An antibody Fv against the spore protein Tlp

The starting design is an antibody Fv that sits against a largely helical surface of Tlp, a small, acid-soluble spore protein from Bacillales. All three heavy-chain CDR loops meet the target, together with the first and third light-chain loops. The structures, like every gain, loss and neutral effect reported here, are computational estimates rather than measurements.

Target sequence: MDSFKHNQDNRLDNVEKLQDAIHNTEQNMTAANDATSFSSAEDKMTITAKNERRKASIEAMKQEVQDEQEARESGYSTDNI

Starting design: VH: DVQLQESGPGLVKPSQSLSLTCTVTGYAFVRYYPSNWIRQFPGNKLEWMGYILFDGSTSYNPSLKSRISITRDTSKNQFFLQLNSVTTEDTATYYCAIGDQGPEYWGQGTLVTVSA VL: DIVLTQSPTIMSVSPGEKVTLTCSASSSVSTISLYWYQQKPGSSPKVWIYSASNLASGVPARFSGSGSGTSYSLTISSMEAEDAASYFCLQDKLNLLTFGGGTKLELK

The two are predicted to dock like this:
């Protein structure tokens, strides 16, 4: 986690952008999973592998959202005084 | 919002290595999305060169596999291309691109000319 | 490796005409893994169609995509001047991405 701080608006923008990326990636997972019912065995394997990577990426983004929110709470108290 | 910018030398001599940096700003972070290098030759043909994934693993175009290396620095939100043993046939516009569903966000491209 | 062949290489079309661009694959590609890109001179490619048939944000409704297996198409129901560009298909299968050779669409 980068402890160098920008202003508070920048940190809120980063969390919001990460949350948008999580949502978009979840939608991509759902669409890809729905496609498996009409896919060859080889294509199902490709789709499944891509969705496993998406799950790991989503978990990492969710952790970053939590880290950013915790950093904001600590920096917010200090920066405002 | 998401912006990518290629940087590096525009002129490279034959037999040397081509090295480029992609700097990414915005929410499409190098750590989370497949990060690609793509080049476009004179005559407009596009060639996917390879990508690096969230876990640091890479996949390369088989035509380049012996000469290419893609690396990253997730703390700086950057990823890098190295192409060894270049020839004049490697003259192209080089793009970096990131996306969960194929390359979605592209840099503006940088022309690299391989010439003595 | 999958080879994508786009025909024709150059197509000249009058305003208002229907346009069909084709992308043929050397082996089967799932629709979820097939994309189309538009590129105008001086600009980088832009994703135009996701997953064979889903228009990217901001793409005019006159565009559509269709196909399955080894045969895919991008259709413009009525050619507009702003549609003149190069169009590329892309497949993403087994950690290997392949572009088609492109079709340059010109206004007659």
């Amino acid at each position: 986690m980068d402890s160098f701080k920008h202003n508070q608006d920048n940190r809120l923008d980063n969390v919001e952008k990460l949350q948008d990326a999580i949502h978009n990636t979840e939608q991509n997972m759902t669409a890809a999973n729905d496609a498996t019912s009409f896919s060859s065995a080889e294509d199902k394997m490709t789709i499944t592998a891509k969705n496993e990577r998406r799950k790991a990426s989503i978990e990492a983004m969710k952790q970053e959202v939590q880290d950013e929110q915790e950093a904001r709470e600590s920096g917010y108290s200090t920066d405002n005084i | 919002d998401v912006q990518l910018q290629e940087s590096g030398p525009g002129l490279v001599k034959p037999s040397q290595s081509l090295s480029l940096t992609c700097t990414v700003t915005g929410y499409a972070f190098v750590r989370y999305y497949p990060s690609n290098w793509i080049r476009q030759f004179p005559g407009n043909k596009l060639e996917w060169m390879g990508y690096i994934l969230f876990d640091g693993s890479t996949s390369y175009n088989p035509s380049l596999k012996s000469r290419i290396s893609i690396t990253r620095d997730t703390s700086k939100n950057q990823f890098f291309l190295q192409l060894n043993s270049v020839t004049t046939e490697d003259t192209a516009t080089y793009y970096c691109a990131i996306g969960d569903q194929g390359p979605e966000y592209w840099g503006q491209g940088t022309l690299v000319t391989v010439s003595a | 490796d999958i080879v994508l062949t786009q025909s024709p290489t150059i197509m000249s079309v009058s305003p208002g005409e229907k346009v069909t661009l084709t992308c043929s694959a050397s082996s089967s590609v799932s629709t979820i893994s097939l994309y189309w890109y538009q590129q105008k001179p001086g600009s980088s490619p832009k994703v135009w169609i996701y997953s064979a048939s889903n228009l990217a944000s901001g793409v005019p409704a006159r565009f559509s995509g269709s196909g399955s297996g080894t045969s895919y198409s991008l259709t413009i129901s009525s050619m507009e001047a702003e549609d003149a560009a190069s169009y590329f298909c892309l497949q993403d299968k087994l950690n290997l991405l392949t572009f088609g050779g492109g079709t340059k669409l010109e206004l007659k």

Residues are numbered sequentially along each chain, not by an antibody scheme. Heavy-chain Tyr27, Phe29, Tyr32 and Tyr33 form an aromatic cluster over target Lys17, Leu18, Ala21, Ala60 and Met61. Heavy-chain Leu53 and Phe54 lie against target Arg53, while heavy-chain Asp100 and Gln101 hydrogen-bond to target Asn28. Light-chain Asp92 forms a salt bridge with target Lys50, and light-chain Lys93 pairs with target Glu42 and Asp43. Each variant adds one mutation to the running best and is compared with it.

Mutating heavy-chain Ser35 to Trp gives a predicted gain and is carried forward. Neither residue keeps a steady contact with Tlp, but nearby heavy-chain Tyr27 now reaches target Asp13, the Ala28 backbone hydrogen-bonds to target Asn14, and Tyr32 bonds to target Glu64. The bulky indole may act indirectly, by settling CDR-H1 against the target.

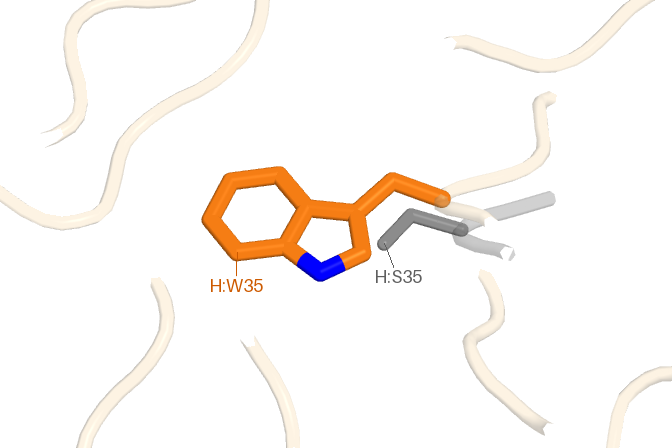
Heavy-chain Ser35 to Trp, with the old side chain gray and the new one orange; target residues, blue in close-ups, are too distant to be drawn here. The close-ups each come from a single predicted structure, whose polar contacts are dashed; the description keeps to bonds found in a majority of the models.

With heavy-chain Ala28 to Ser, the modelled interface improves, and this variant becomes the running best. The backbone hydrogen bond to target Asn14 remains, while the new hydroxyl bonds to target Asn14 and Glu64. Serine appears to satisfy polar partners that a methyl group cannot, with little added bulk.

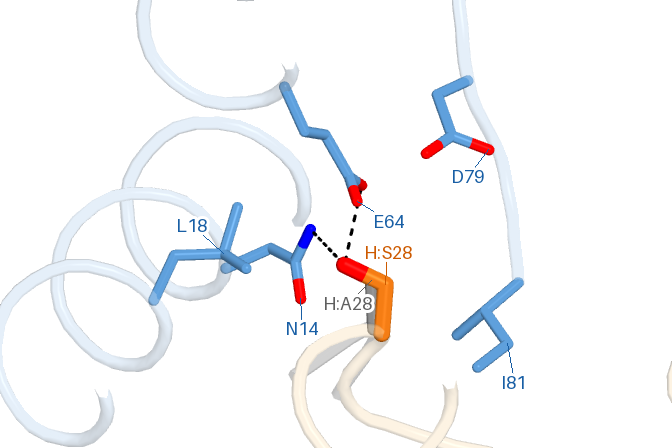
Heavy-chain Ala28 to Ser, near target Asn14, Leu18 and Glu64.

Light-chain Ile32 to Arg produces a predicted loss and is dropped. Isoleucine rests against target Ile47, whereas arginine lies on target Ala31 and Ala32. Light-chain Ser30 and Leu94 also lose their packing against target Asp43 and Glu42, respectively. A long, charged side chain probably fits this nonpolar patch poorly.

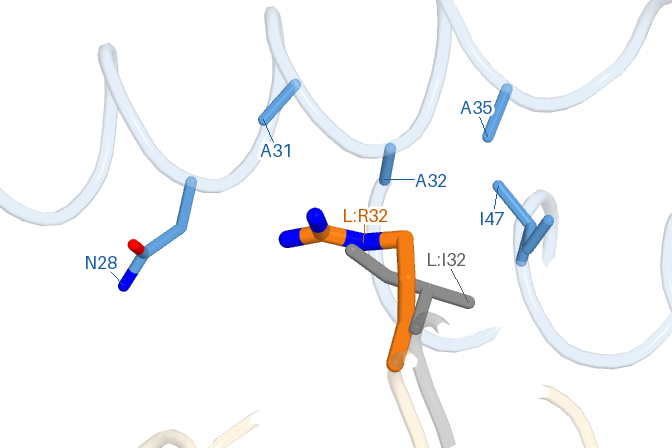
Light-chain Ile32 to Arg, with target Ala31, Ala32 and Ile47.

The modelled interface deteriorates sharply on changing heavy-chain Phe29 to Val, so phenylalanine stays. Its ring spans target Lys17, Leu18 and Ala21, of which valine reaches only Leu18. Heavy-chain Tyr27 also lets go of target Asp13, and heavy-chain Ser28 loses its backbone bond to target Asn14, suggesting that the ring supports the surrounding loop.

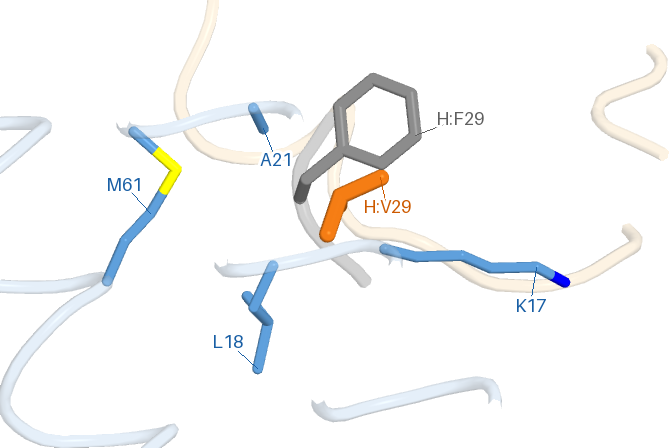
Heavy-chain Phe29 to Val, with target Lys17, Leu18, Ala21 and Met61.

Heavy-chain Gly26 to Arg is roughly neutral and is not retained. Glycine has no stable target contact, and arginine only grazes target Asn14, apparently too peripheral an encounter to matter.

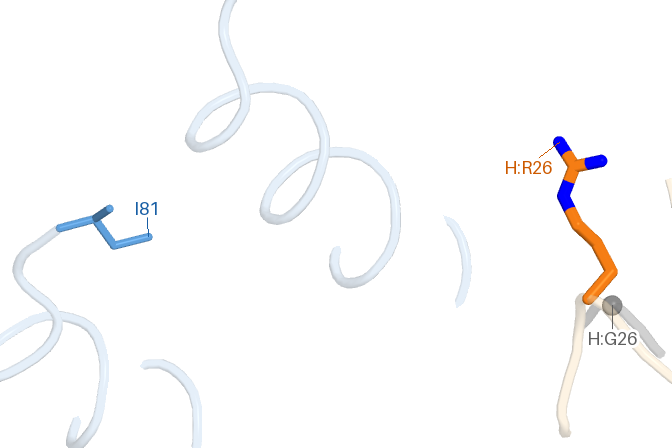
Heavy-chain Gly26 to Arg, shown with target Ile81.

A large predicted loss follows heavy-chain Tyr32 to Ser, which is discarded. Tyrosine lies across target Ser57, Ala60, Met61 and Glu64, hydrogen-bonding to Glu64 and, through backbone, to Ser57. Serine keeps Met61 and bonds to target Thr25 in a shifted pose. Heavy-chain Ser28, Phe29 and Arg31 find new contacts, but Tyr27 parts from target Asp13 and Asn14. The rearrangement seems unable to replace the broad aromatic surface.

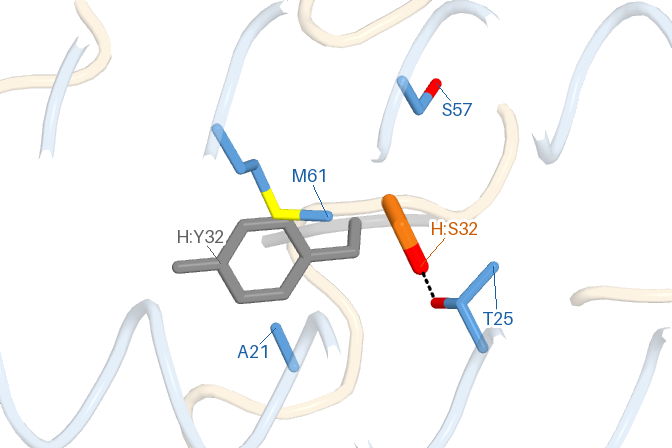
Heavy-chain Tyr32 to Ser, with the old binder overlaid on the new pose beside target Ala21, Thr25, Ser57 and Met61.

Changing light-chain Lys93 to Ile leaves the prediction about level, and lysine stays. The salt bridge to target Glu42 disappears, but isoleucine nestles against target Glu42 and Asp43, and light-chain Leu94 gains target Met45. Added packing may offset the lost charge pair.

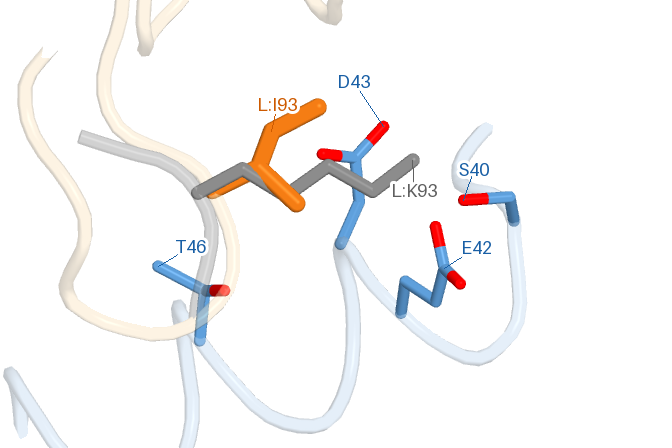
Light-chain Lys93 to Ile, near target Glu42, Asp43 and Thr46.

Heavy-chain Arg31 to Val makes little predicted difference and is set aside. Valine gives up a salt bridge to target Glu64 and finds no lasting partner, although heavy-chain Tyr33 gains a hydrogen bond to the backbone of target Ala21. The bridge may be dispensable because heavy-chain Ser28 and Tyr32 already engage the same glutamate.

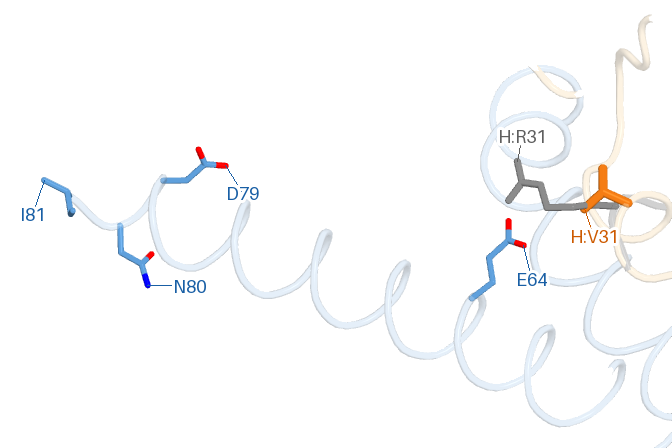
Heavy-chain Arg31 to Val, with target Glu64, Asp79, Asn80 and Ile81.

For heavy-chain Pro34 to Ala, the predicted loss is large, and proline is kept. Proline leans on target Arg53, whereas alanine holds no steady contact. Heavy-chain Asp100 loses its salt bridge to target Arg53 and its packing against Arg54, and heavy-chain Tyr32 its packing against target Ser57, though light-chain Ile32 gains target Ala35. The rigid ring plausibly organizes the interface beyond its own contact.

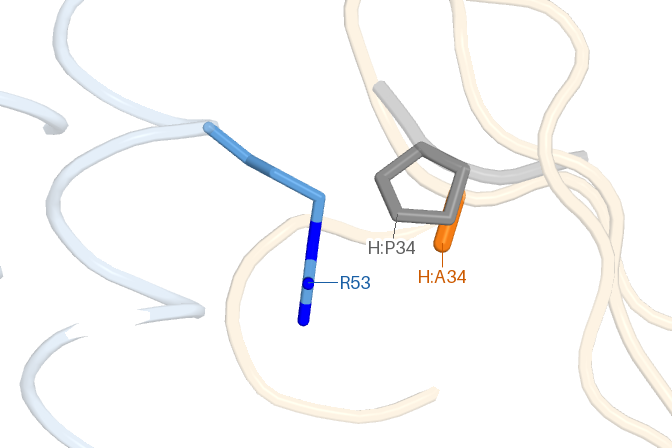
Heavy-chain Pro34 to Ala, beside target Arg53.

The modelled interface is essentially unchanged by light-chain Asn95 to Trp, which is not adopted. Asparagine only brushes target Ala49 and Lys50, and tryptophan, despite its size, makes no persistent contact. There seems to be little to lose and nothing added.

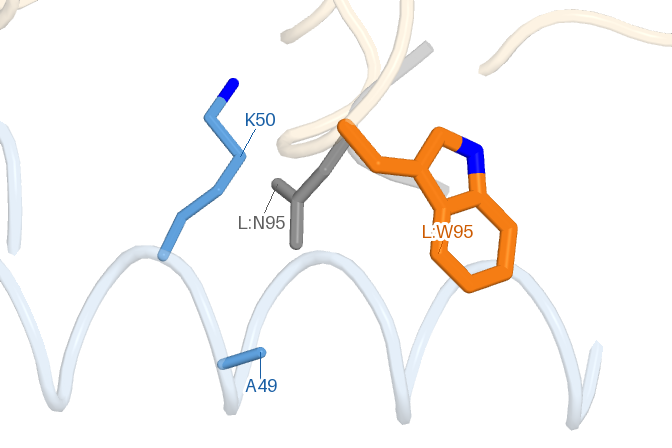
Light-chain Asn95 to Trp, with target Ala49 and Lys50.

With heavy-chain Ser28 to Pro, the modelled interface deteriorates, so serine remains. Proline touches target Asn14, but the hydrogen bonds to target Asn14 and Glu64 vanish, as does the packing of heavy-chain Tyr27 against that asparagine. Proline has neither a hydroxyl nor a backbone NH, which probably explains the loss.

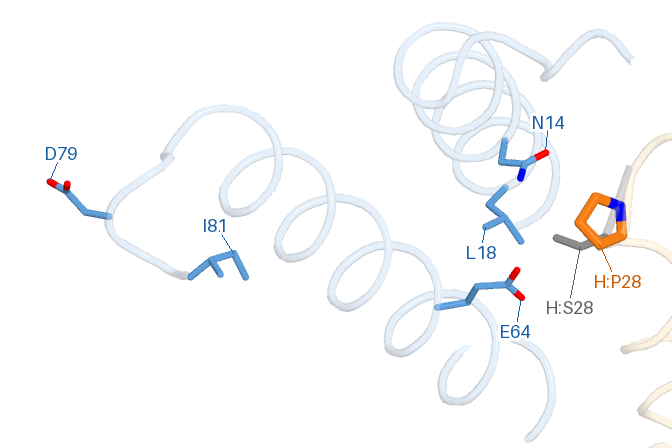
Heavy-chain Ser28 to Pro, near target Asn14, Leu18 and Glu64.

Light-chain Tyr35 to Phe has no clear predicted effect, and the running best stands. Removing the hydroxyl ends a marginal contact with target Lys50 that presumably contributes little.

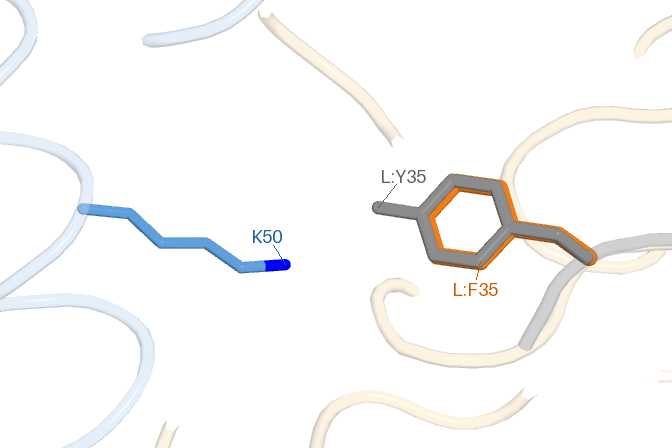
Light-chain Tyr35 to Phe, beside target Lys50.

Shortening light-chain Ile32 to Val is also about neutral and is not carried forward. Valine keeps target Ile47 and adds packing against target Ala35 and a backbone hydrogen bond to target Lys50, additions that bring no evident benefit. Unlike arginine, it preserves the branched, nonpolar character that seems to suit this patch.

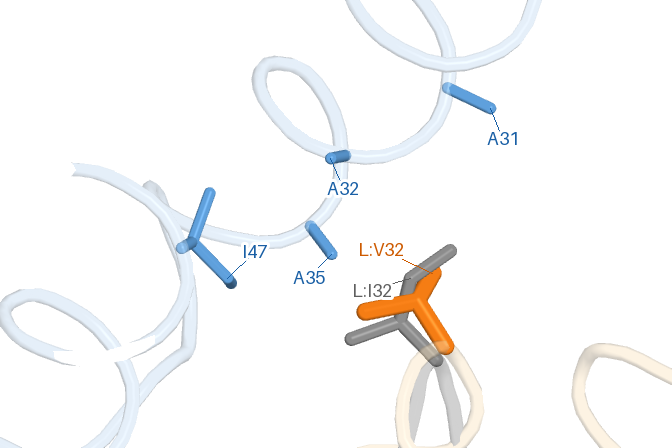
Light-chain Ile32 to Val, with target Ala31, Ala32, Ala35 and Ile47.

Heavy-chain Phe29 to Thr causes a large predicted loss and is rejected. Threonine still touches target Lys17, Leu18 and Ala21, so its partners alone do not explain the result. Light-chain Leu94 gains target Met45, but heavy-chain Tyr27 loses target Asp13, as it does with valine. Both small, branched replacements may lack the volume to brace the loop.

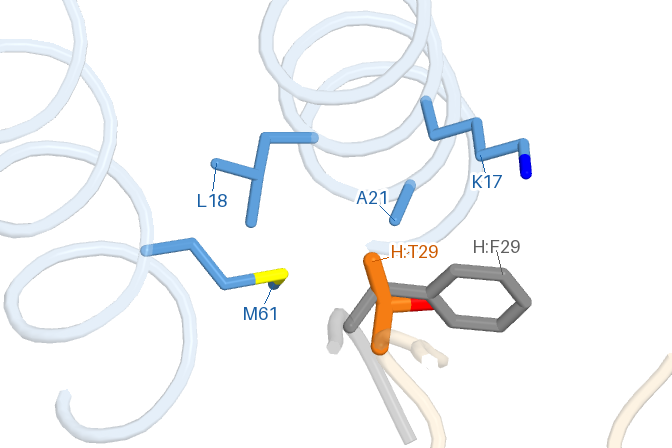
Heavy-chain Phe29 to Thr, with target Lys17, Leu18, Ala21 and Met61.

Light-chain Asn95 to Leu yields a predicted gain and joins the running best. A glancing approach to target Ala49 and Lys50 becomes steady packing. Leucine probably matches the alanine methyl and the lysine's hydrocarbon stem. Since tryptophan brings no gain here, shape appears to matter alongside hydrophobicity.

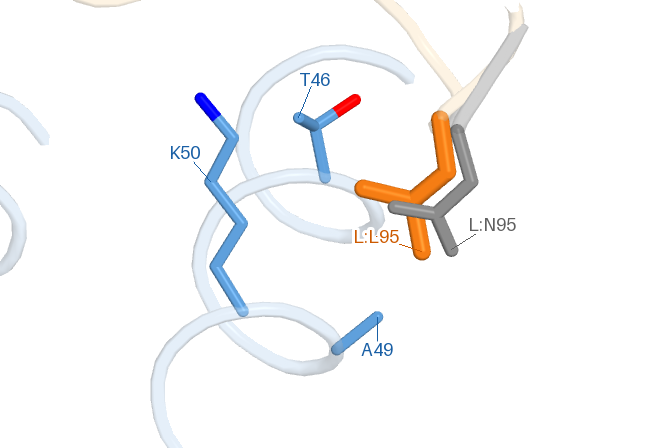
Light-chain Asn95 to Leu, near target Thr46, Ala49 and Lys50.

On mutating heavy-chain Tyr33 to Ala, the modelled interface deteriorates severely, and tyrosine is retained. Tyrosine hydrogen-bonds to target Thr25, but the alanine variant cannot be placed reliably on Tlp. Whether the bond or the ring's bulk matters more therefore remains unresolved.

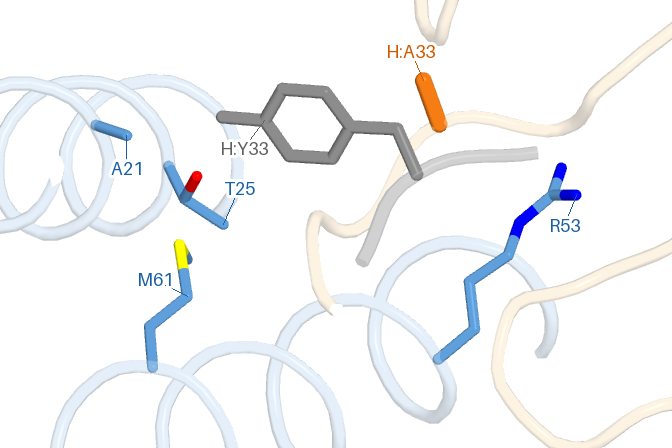
Heavy-chain Tyr33 to Ala, with target Ala21, Thr25, Arg53 and Met61.

The best design overall combines heavy-chain Ser35 to Trp, heavy-chain Ala28 to Ser and light-chain Asn95 to Leu. It shows a large predicted gain over the start, and its interface is modelled with moderate confidence.

Final design: VH: DVQLQESGPGLVKPSQSLSLTCTVTGYSFVRYYPWNWIRQFPGNKLEWMGYILFDGSTSYNPSLKSRISITRDTSKNQFFLQLNSVTTEDTATYYCAIGDQGPEYWGQGTLVTVSA VL: DIVLTQSPTIMSVSPGEKVTLTCSASSSVSTISLYWYQQKPGSSPKVWIYSASNLASGVPARFSGSGSGTSYSLTISSMEAEDAASYFCLQDKLLLLTFGGGTKLELK

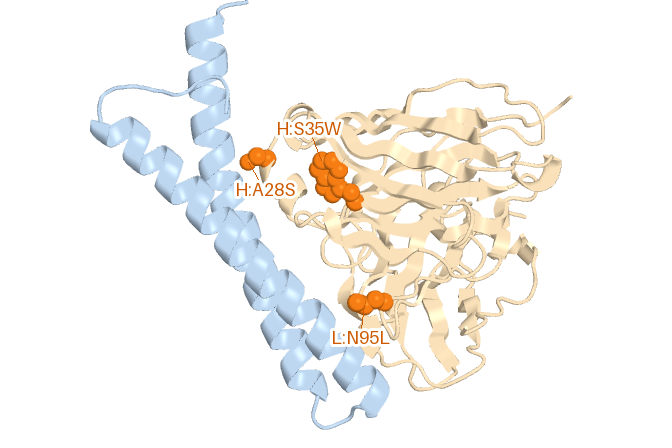
The whole final complex, with Tlp pale blue, the Fv pale orange and the side chains that differ from the start as orange spheres.

Against Tlp, the predictions favor an interface built around CDR-H1. It needs aromatic bulk at heavy-chain Phe29 for target Lys17, Leu18 and Ala21, heavy-chain Tyr32 for the target surface from Ser57 to Glu64, heavy-chain Tyr33 by target Thr25, and rigid heavy-chain Pro34 against target Arg53. A small hydrogen-bonding residue at heavy-chain position 28 suits target Asn14 and Glu64, and heavy-chain Trp35 seems to help indirectly. Aliphatic side chains are favored at light-chain position 32, facing target Ile47, and position 95, facing target Ala49 and Lys50. Heavy-chain Asp100 and light-chain Asp92 pair with the target's basic residues, although no variant tests them.

The predictions argue against shrinking heavy-chain Phe29, Tyr32, Tyr33 or Pro34, against proline at heavy-chain position 28, and against arginine at light-chain position 32. Heavy-chain positions 26 and 31 and light-chain positions 35 and 93 tolerate the replacements tried, without a predicted gain.